User: The site on this toxin, from an unclassified Elusimicrobiota bacterium, mixes arginines and acidic groups with patches of nonpolar surface. How does a helical minibinder suit such varied chemistry?

Target: MEHFEFDLKKSHLNEERHGVDLEWAQGFWDVTHVIIPAKNVTGESRFLILAKINGKCHAAVFTRRGEAIRLISCHRADRRLERIYESKVHS

Starting binder: NELINRFIRALRRFLRAYERYQRAQREYLRRGRRGRPGFRAASREFDDAYYALMDVAEGDEELLEIADYFAQEYYYQ

Here is the predicted structure of the unmutated complex.
């Protein structure tokens, strides 16, 4: 089982902003998903996880802290990210 | 030339939307419920500006790299 962490205030803001919280984003690891690197933004290695939930592609930003996955944000994927997901899933 | 002008306009819209989103977020955190509608409205515009920027950049590798840099710096927060 993956070990998750996130900032409670960031999770609340993500829900107000995008309609989903960071607890919901943990479900990405339970379905078919694609992980790609994101650029470092503060010296911290970041990643995107792409998953299709209820027929819609979403992206969550995370970093690794030891064995834990720290979720940073989650939003509906743009068309570029959706194409990456579809390409990788069907290759 | 036309594509670059569209990109610059989309990028300016994106950066302006980010500033408004930041202000609205501060107001929401300070005022609670009374700041919620403003935060949601600014967040919607920031999302719209993000998608517009990525759409304009699509199909041009150099513009997409620039757009991705700004997404990493400002949107993936």
């Amino acid at each position: 089982m993956e070990h998750f962490e996130f900032d409670l205030k960031k999770s609340h803001l993500n829900e107000e902003r995008h309609g989903v919280d960071l607890e919901w984003a943990q479900g990405f690891w339970d379905v078919t998903h694609v992980i790609i690197p994101a650029k470092n933004v503060t010296g911290e290695s970041r990643f995107l996880i792409l998953a299709k939930i209820n027929g819609k592609c979403h992206a969550a930003v995370f970093t690794r802290r030891g064995e834990a996955i720290r979720l940073i944000s989650c939003h509906r994927a743009d068309r570029r990210l959706e194409r990456i997901y579809e390409s990788k899933v069907h290759s | 030339n036309e594509l670059i002008n569209r990109f610059i306009r989309a990028l300016r819209r994106f950066l302006r939307a980010y500033e408004r989103y930041q202000r609205a977020q501060r107001e929401y955190l300070r005022r609670g419920r009374r700041g919620r509608p403003g935060f949601r409205a600014a967040s919607r515009e920031f999302d719209d500006a993000y998608y517009a920027l990525m759409d304009v950049a699509e199909g041009d590798e150099e513009l997409l790299e620039i757009a991705d840099y700004f997404a990493q710096e400002y949107y993936y927060q």

Advisor: It has to pair charges, satisfy polar groups and cover exposed carbon. Here the binder's first two helices meet the target's L13, E16 and R17, its second and third face the stretch from D78 to R83, and its tail lies against the target's strands. All structures, and all verdicts on whether a swap helps, hurts or leaves binding alone, are computed rather than measured.

User: What does F39→K do in the opening round?

Advisor: The binder becomes less likely to bind, by the model. F39, in the second helix, rests against the target's L13, E16 and R17. With lysine, no reliable pose emerges, which suggests that a flexible, charged chain cannot replace the ring.

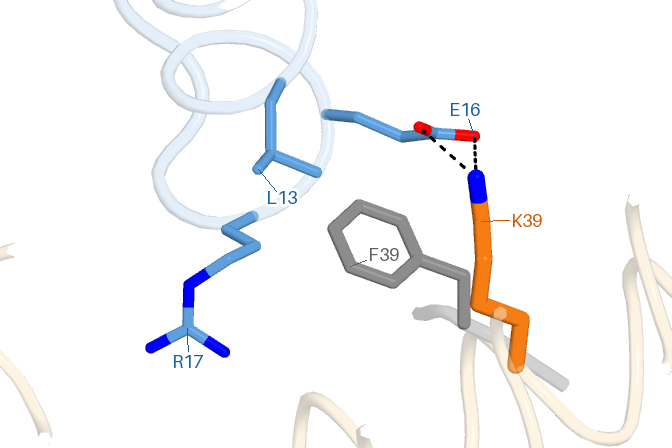
F39→K beside target L13, E16 and R17, with the old side chain gray, the new one orange and the target's residues blue. The close-ups each come from a single predicted structure, whose polar contacts are dashed; the text counts only contacts that most of the models share.

User: And R40→Q, next door?

Advisor: Predicted binding holds about level. Glutamine gives up the salt bridge to the target's E16 and only grazes it, so that pairing seems dispensable. The starting design remains the current lead.

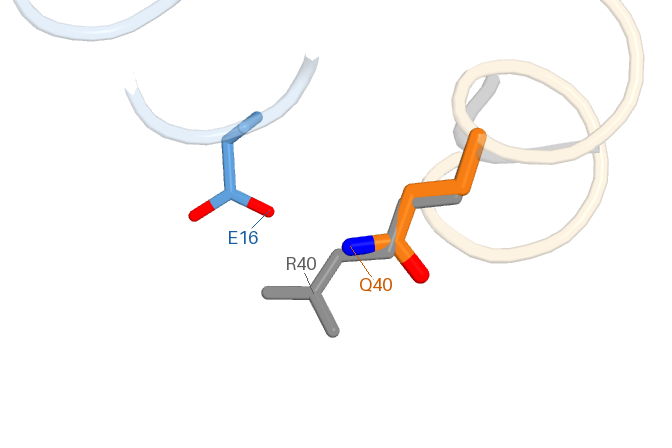
R40→Q with target E16.

User: What about D47→Q together with Y76→L?

Advisor: The model rates this pair less likely to bind. Position 47, in the second helix, loses its salt bridge to the target's R17. In the tail, leucine abandons tyrosine's packing against target L48, V61 and H75 and its hydrogen bond to R80. Either swap could be responsible, and neither is kept.

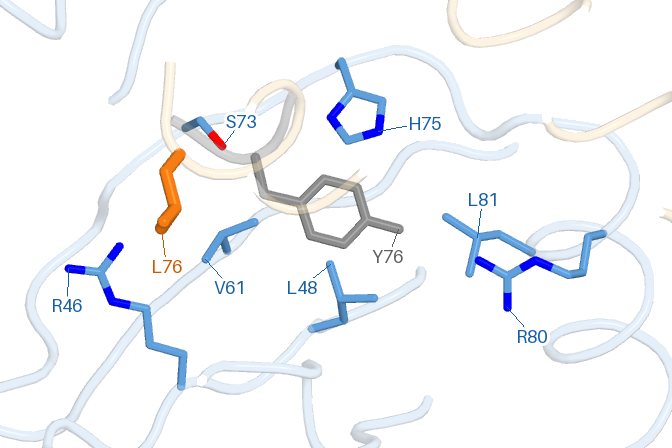
Y76→L among target residues including L48, V61, H75 and R80.

User: How does E58→R fare?

Advisor: Binding is less likely, by the model. E58, late in the second helix, pairs with the target's R83, whereas arginine finds no lasting partner. The target's cluster of positive charges probably repels it.

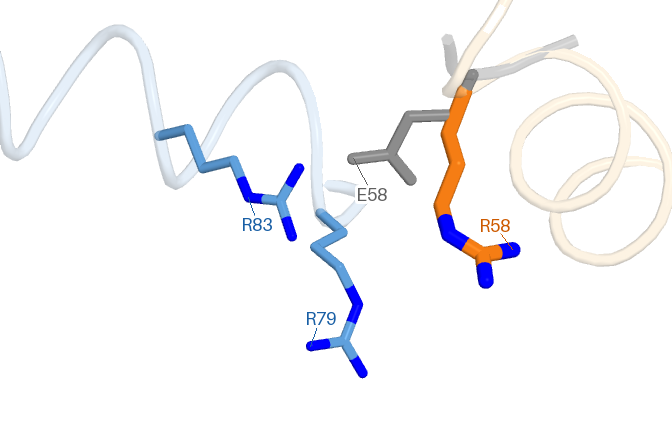
E58→R near target R79 and R83.

User: And Y76→W?

Advisor: The predicted chance of binding hardly moves, so tyrosine stays. Tryptophan keeps contact with target L48 and H75 and reaches L81, while losing V61 and the hydrogen bond to R80. Either large aromatic appears to serve.

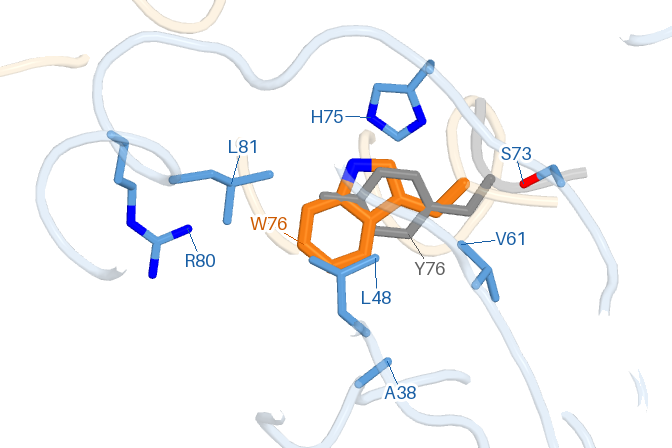
Y76→W with target L48, V61, H75, R80 and L81.

User: What happens with E58→I?

Advisor: This design is more likely to bind, by the model, and becomes the current lead. The salt bridge goes, but isoleucine nestles against the target's R79, R80 and R83. Arginine has a hydrocarbon stem beneath its charged tip, and covering those stems may be worth more than an exposed ion pair.

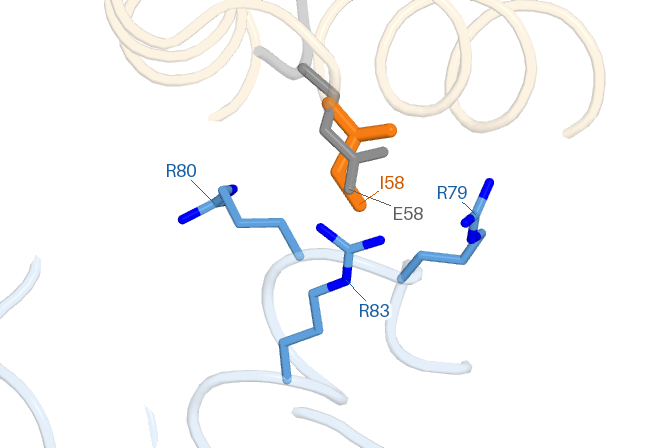
E58→I with target R79, R80 and R83.

User: The next round combines Y28→F and Y50→H. What follows?

Advisor: Together they make binding more likely in the model, and both enter the current lead. In the first helix, F28 loses contact with the target's H12 but still covers L13 and E16. In the second, H50 hydrogen-bonds to the target's D78 as tyrosine did. Elsewhere, binder E61 pairs with target R83, and binder Y76 shifts toward target D78 and L81. This round alone cannot divide the credit.

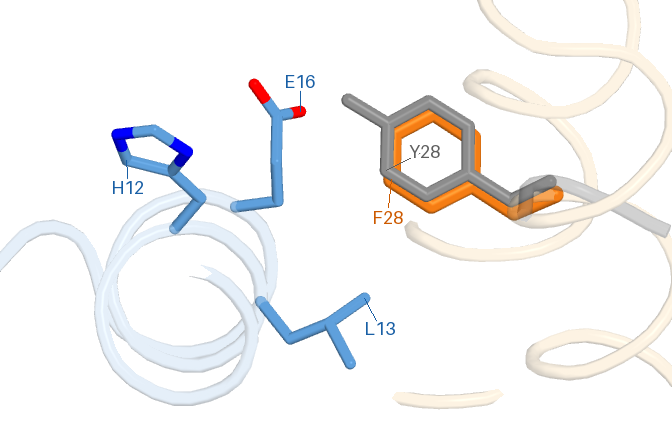
Y28→F with target H12, L13 and E16.

User: What if H50→Y reverses just one of them?

Advisor: The reversal is predicted to be less likely to bind, so histidine earns its place. Both side chains touch and hydrogen-bond to the target's D78, so that contact doesn't explain the difference. The new contacts of binder E61 and Y76 disappear, however, hinting that the smaller ring lets other residues settle better.

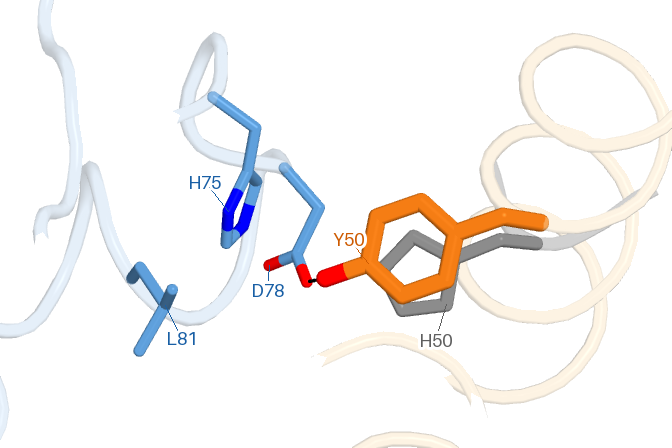
H50→Y with target H75, D78 and L81.

User: And M54→F, one helical turn along?

Advisor: By the model, it is far less likely to bind. Phenylalanine touches the target's D78 and R80 just as methionine does, but binder D47 loses its salt bridge to target R17, and binder Y51 its hydrogen bond to the backbone of target R76. The rigid ring may push the helix out of place.

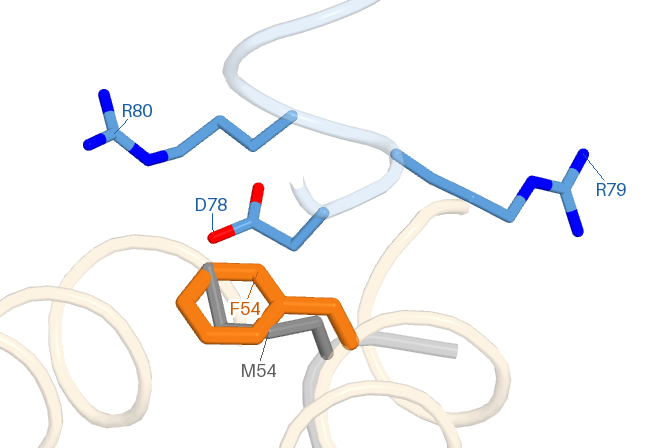
M54→F with target D78, R79 and R80.

User: What does Y21→W do?

Advisor: The computed outlook is much the same, and the current lead stands. This first-helix position still leans on the target's R17, though the hydrogen bond is gone. An aromatic face seems sufficient.

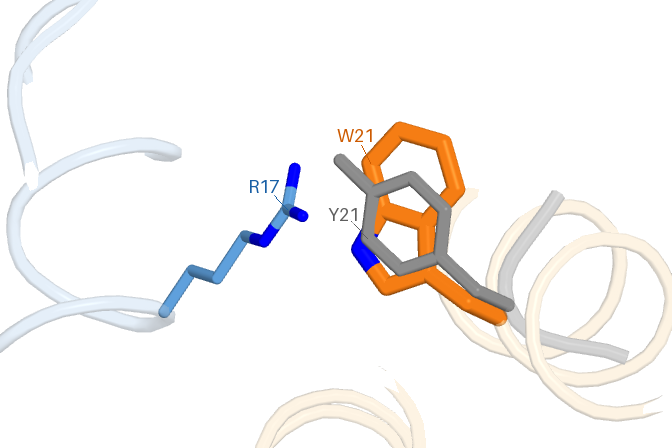
Y21→W with target R17.

User: How about F39→M?

Advisor: Binding becomes far less likely in the model. Methionine touches only the target's L13, where phenylalanine also spans E16 and R17. Taken with the lysine result, this suggests that the site needs the ring's breadth as well as its nonpolar character.

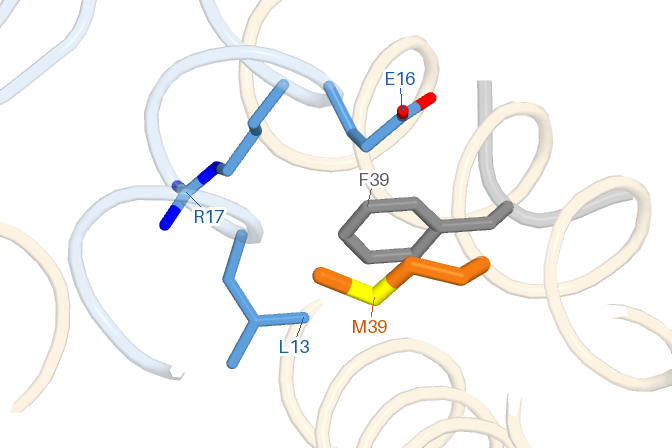
F39→M with target L13, E16 and R17.

User: And Y69→R with E73→Q, both in the third helix?

Advisor: The pair is much less likely to bind, according to the model. Y69 only brushes the target's K39, while E73 forms a salt bridge with it, and neither replacement holds a contact. Removing an acid and adding a base near a lysine plausibly hurts, though the separate effects are unknown.

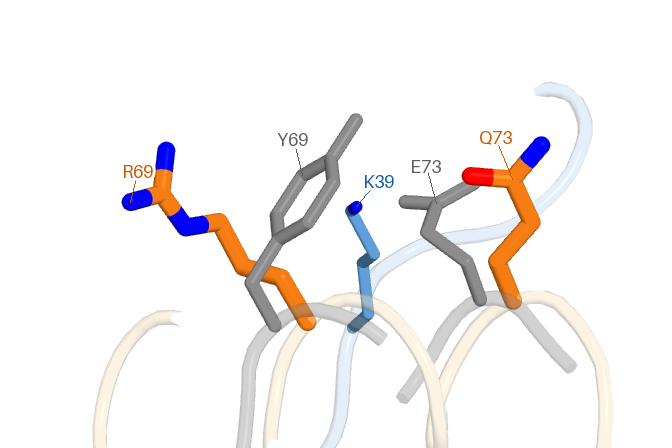
Y69→R and E73→Q near target K39.

User: What comes of L29→D plus F39→V?

Advisor: The modelled likelihood of binding falls sharply, and no dependable pose is found. L29, in the first helix, covers the target's K9 and L13, and F39 shares that leucine. A charge at one position and a smaller side chain at the other probably strip the patch of its cover, but the blame can't be split.

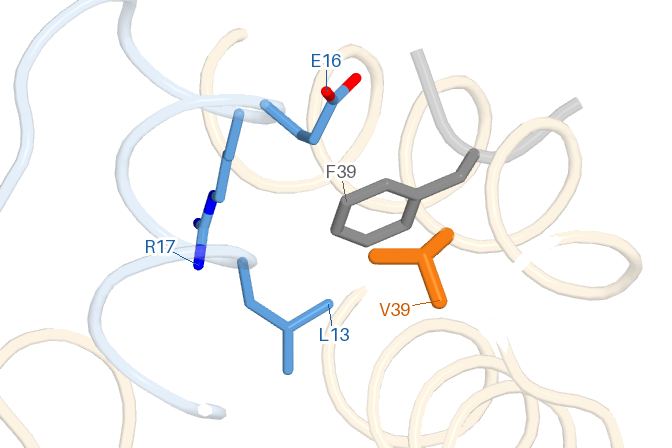
F39→V with target L13, E16 and R17.

User: And I58→T?

Advisor: The model makes this far less likely to bind. Threonine is branched like isoleucine but smaller and polar, and it merely skims the target's R83, leaving R79 and R80. Binder Y51 and E61 also lose contacts. That fits a need for nonpolar bulk here.

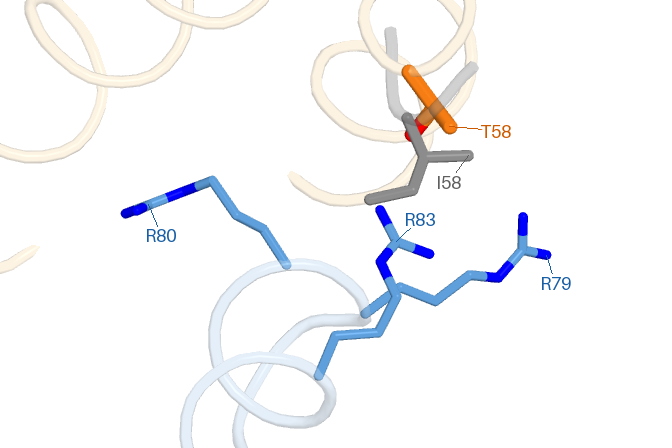
I58→T with target R79, R80 and R83.

User: What about D47→N?

Advisor: It is more likely to bind, by the model, and joins the current lead. Asparagine trades the salt bridge with the target's R17 for hydrogen bonds to both its side chain and its backbone. An amide can donate as well as accept, which may explain the fit. Glutamine, a longer amide, did not make those bonds, though it came with another swap.

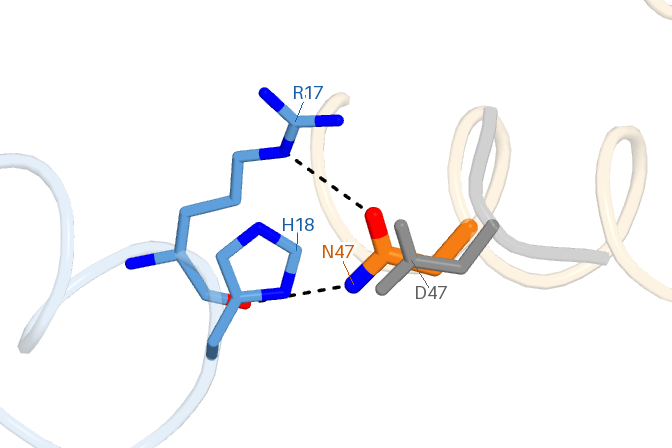
D47→N with target R17 and H18.

User: And R40→K?

Advisor: Binding is predicted to be about as likely as before, and arginine stays. Lysine preserves the salt bridge to the target's E16. Since glutamine was also tolerated, this position looks permissive.

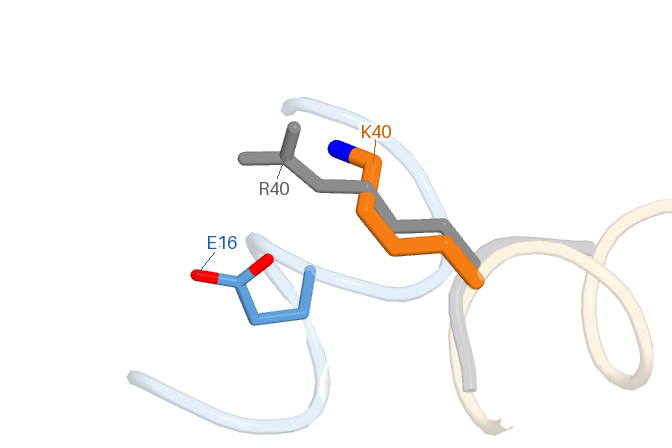
R40→K with target E16.

User: What does I58→E do in the current lead?

Advisor: It leaves the design less likely to bind, by the model. Glutamate regains the target's R83 but gives up packing on R79 and R80, and binder E61 loses its own bridge to R83. Isoleucine seems to offer the better arrangement, leaving the charge pairing to E61.

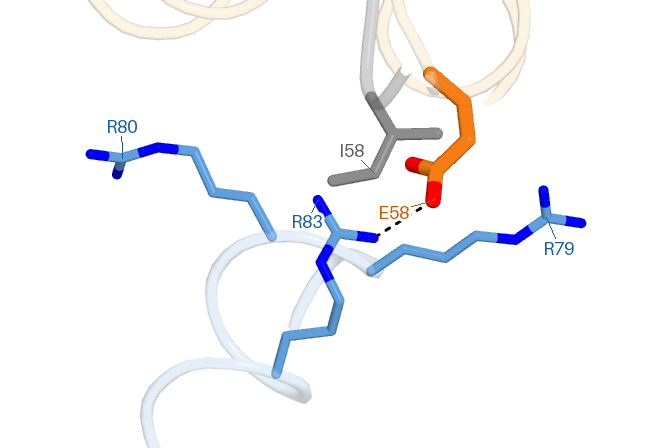
I58→E with target R79, R80 and R83.

User: And D68→A?

Advisor: The prediction is essentially unchanged, so the swap isn't kept. This third-helix position loses its salt bridge to the target's R80 but still touches it. Binder Y76 gains a hydrogen bond to that arginine, which may compensate.

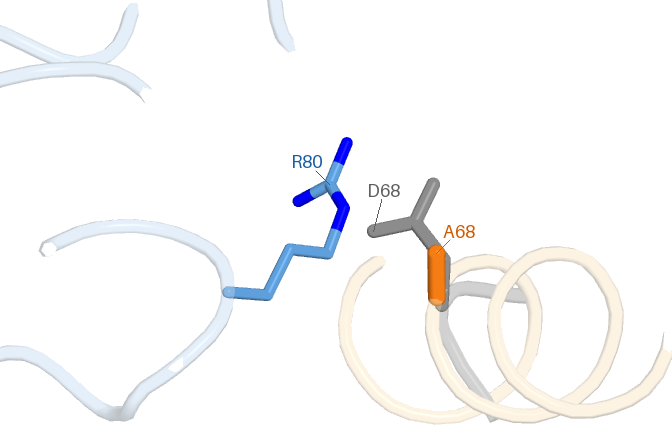
D68→A with target R80.

User: Which design comes out best overall?

Advisor: The one carrying Y28→F, D47→N, Y50→H and E58→I. By the model, it is far more likely to bind than the start, and its interface is predicted with confidence.

Final binder: NELINRFIRALRRFLRAYERYQRAQREFLRRGRRGRPGFRAASREFNDAHYALMDVAIGDEELLEIADYFAQEYYYQ

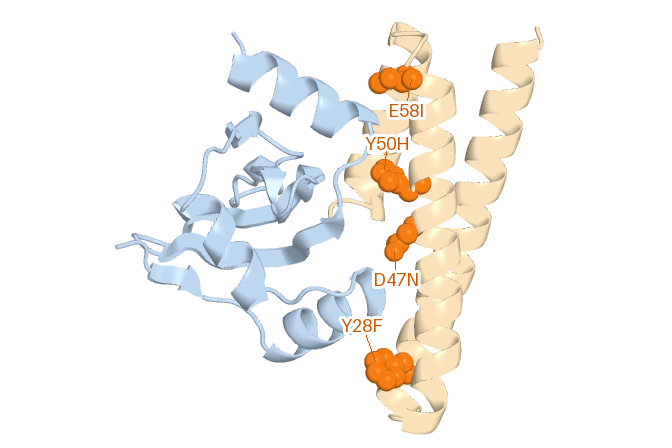
The final complex, with the target pale blue, the binder pale orange and the side chains that differ from the start as orange spheres.

User: So what does this target want from a binder?

Advisor: The predictions favor a broad aromatic ring at binder position 39, spanning target L13, E16 and R17, with F28 and L29 alongside in the best design. At the target's R17, they favor asparagine at binder 47 and accept tyrosine or tryptophan at 21.

Along target D78 to R83, they prefer histidine to tyrosine at binder 50, methionine to phenylalanine at 54, and isoleucine at 58 against the arginine stems. Either tyrosine or tryptophan suits binder 76. Salt bridges vary in predicted value: those from binder 40 and 68 can each go, while the one from binder E73 to target K39 may matter, though it was never changed alone.

The predictions argue against replacing the ring at binder 39 with a flexible chain, crowding 54, putting a charged or small polar residue at 58, or combining arginine at 69 with loss of the acid at 73.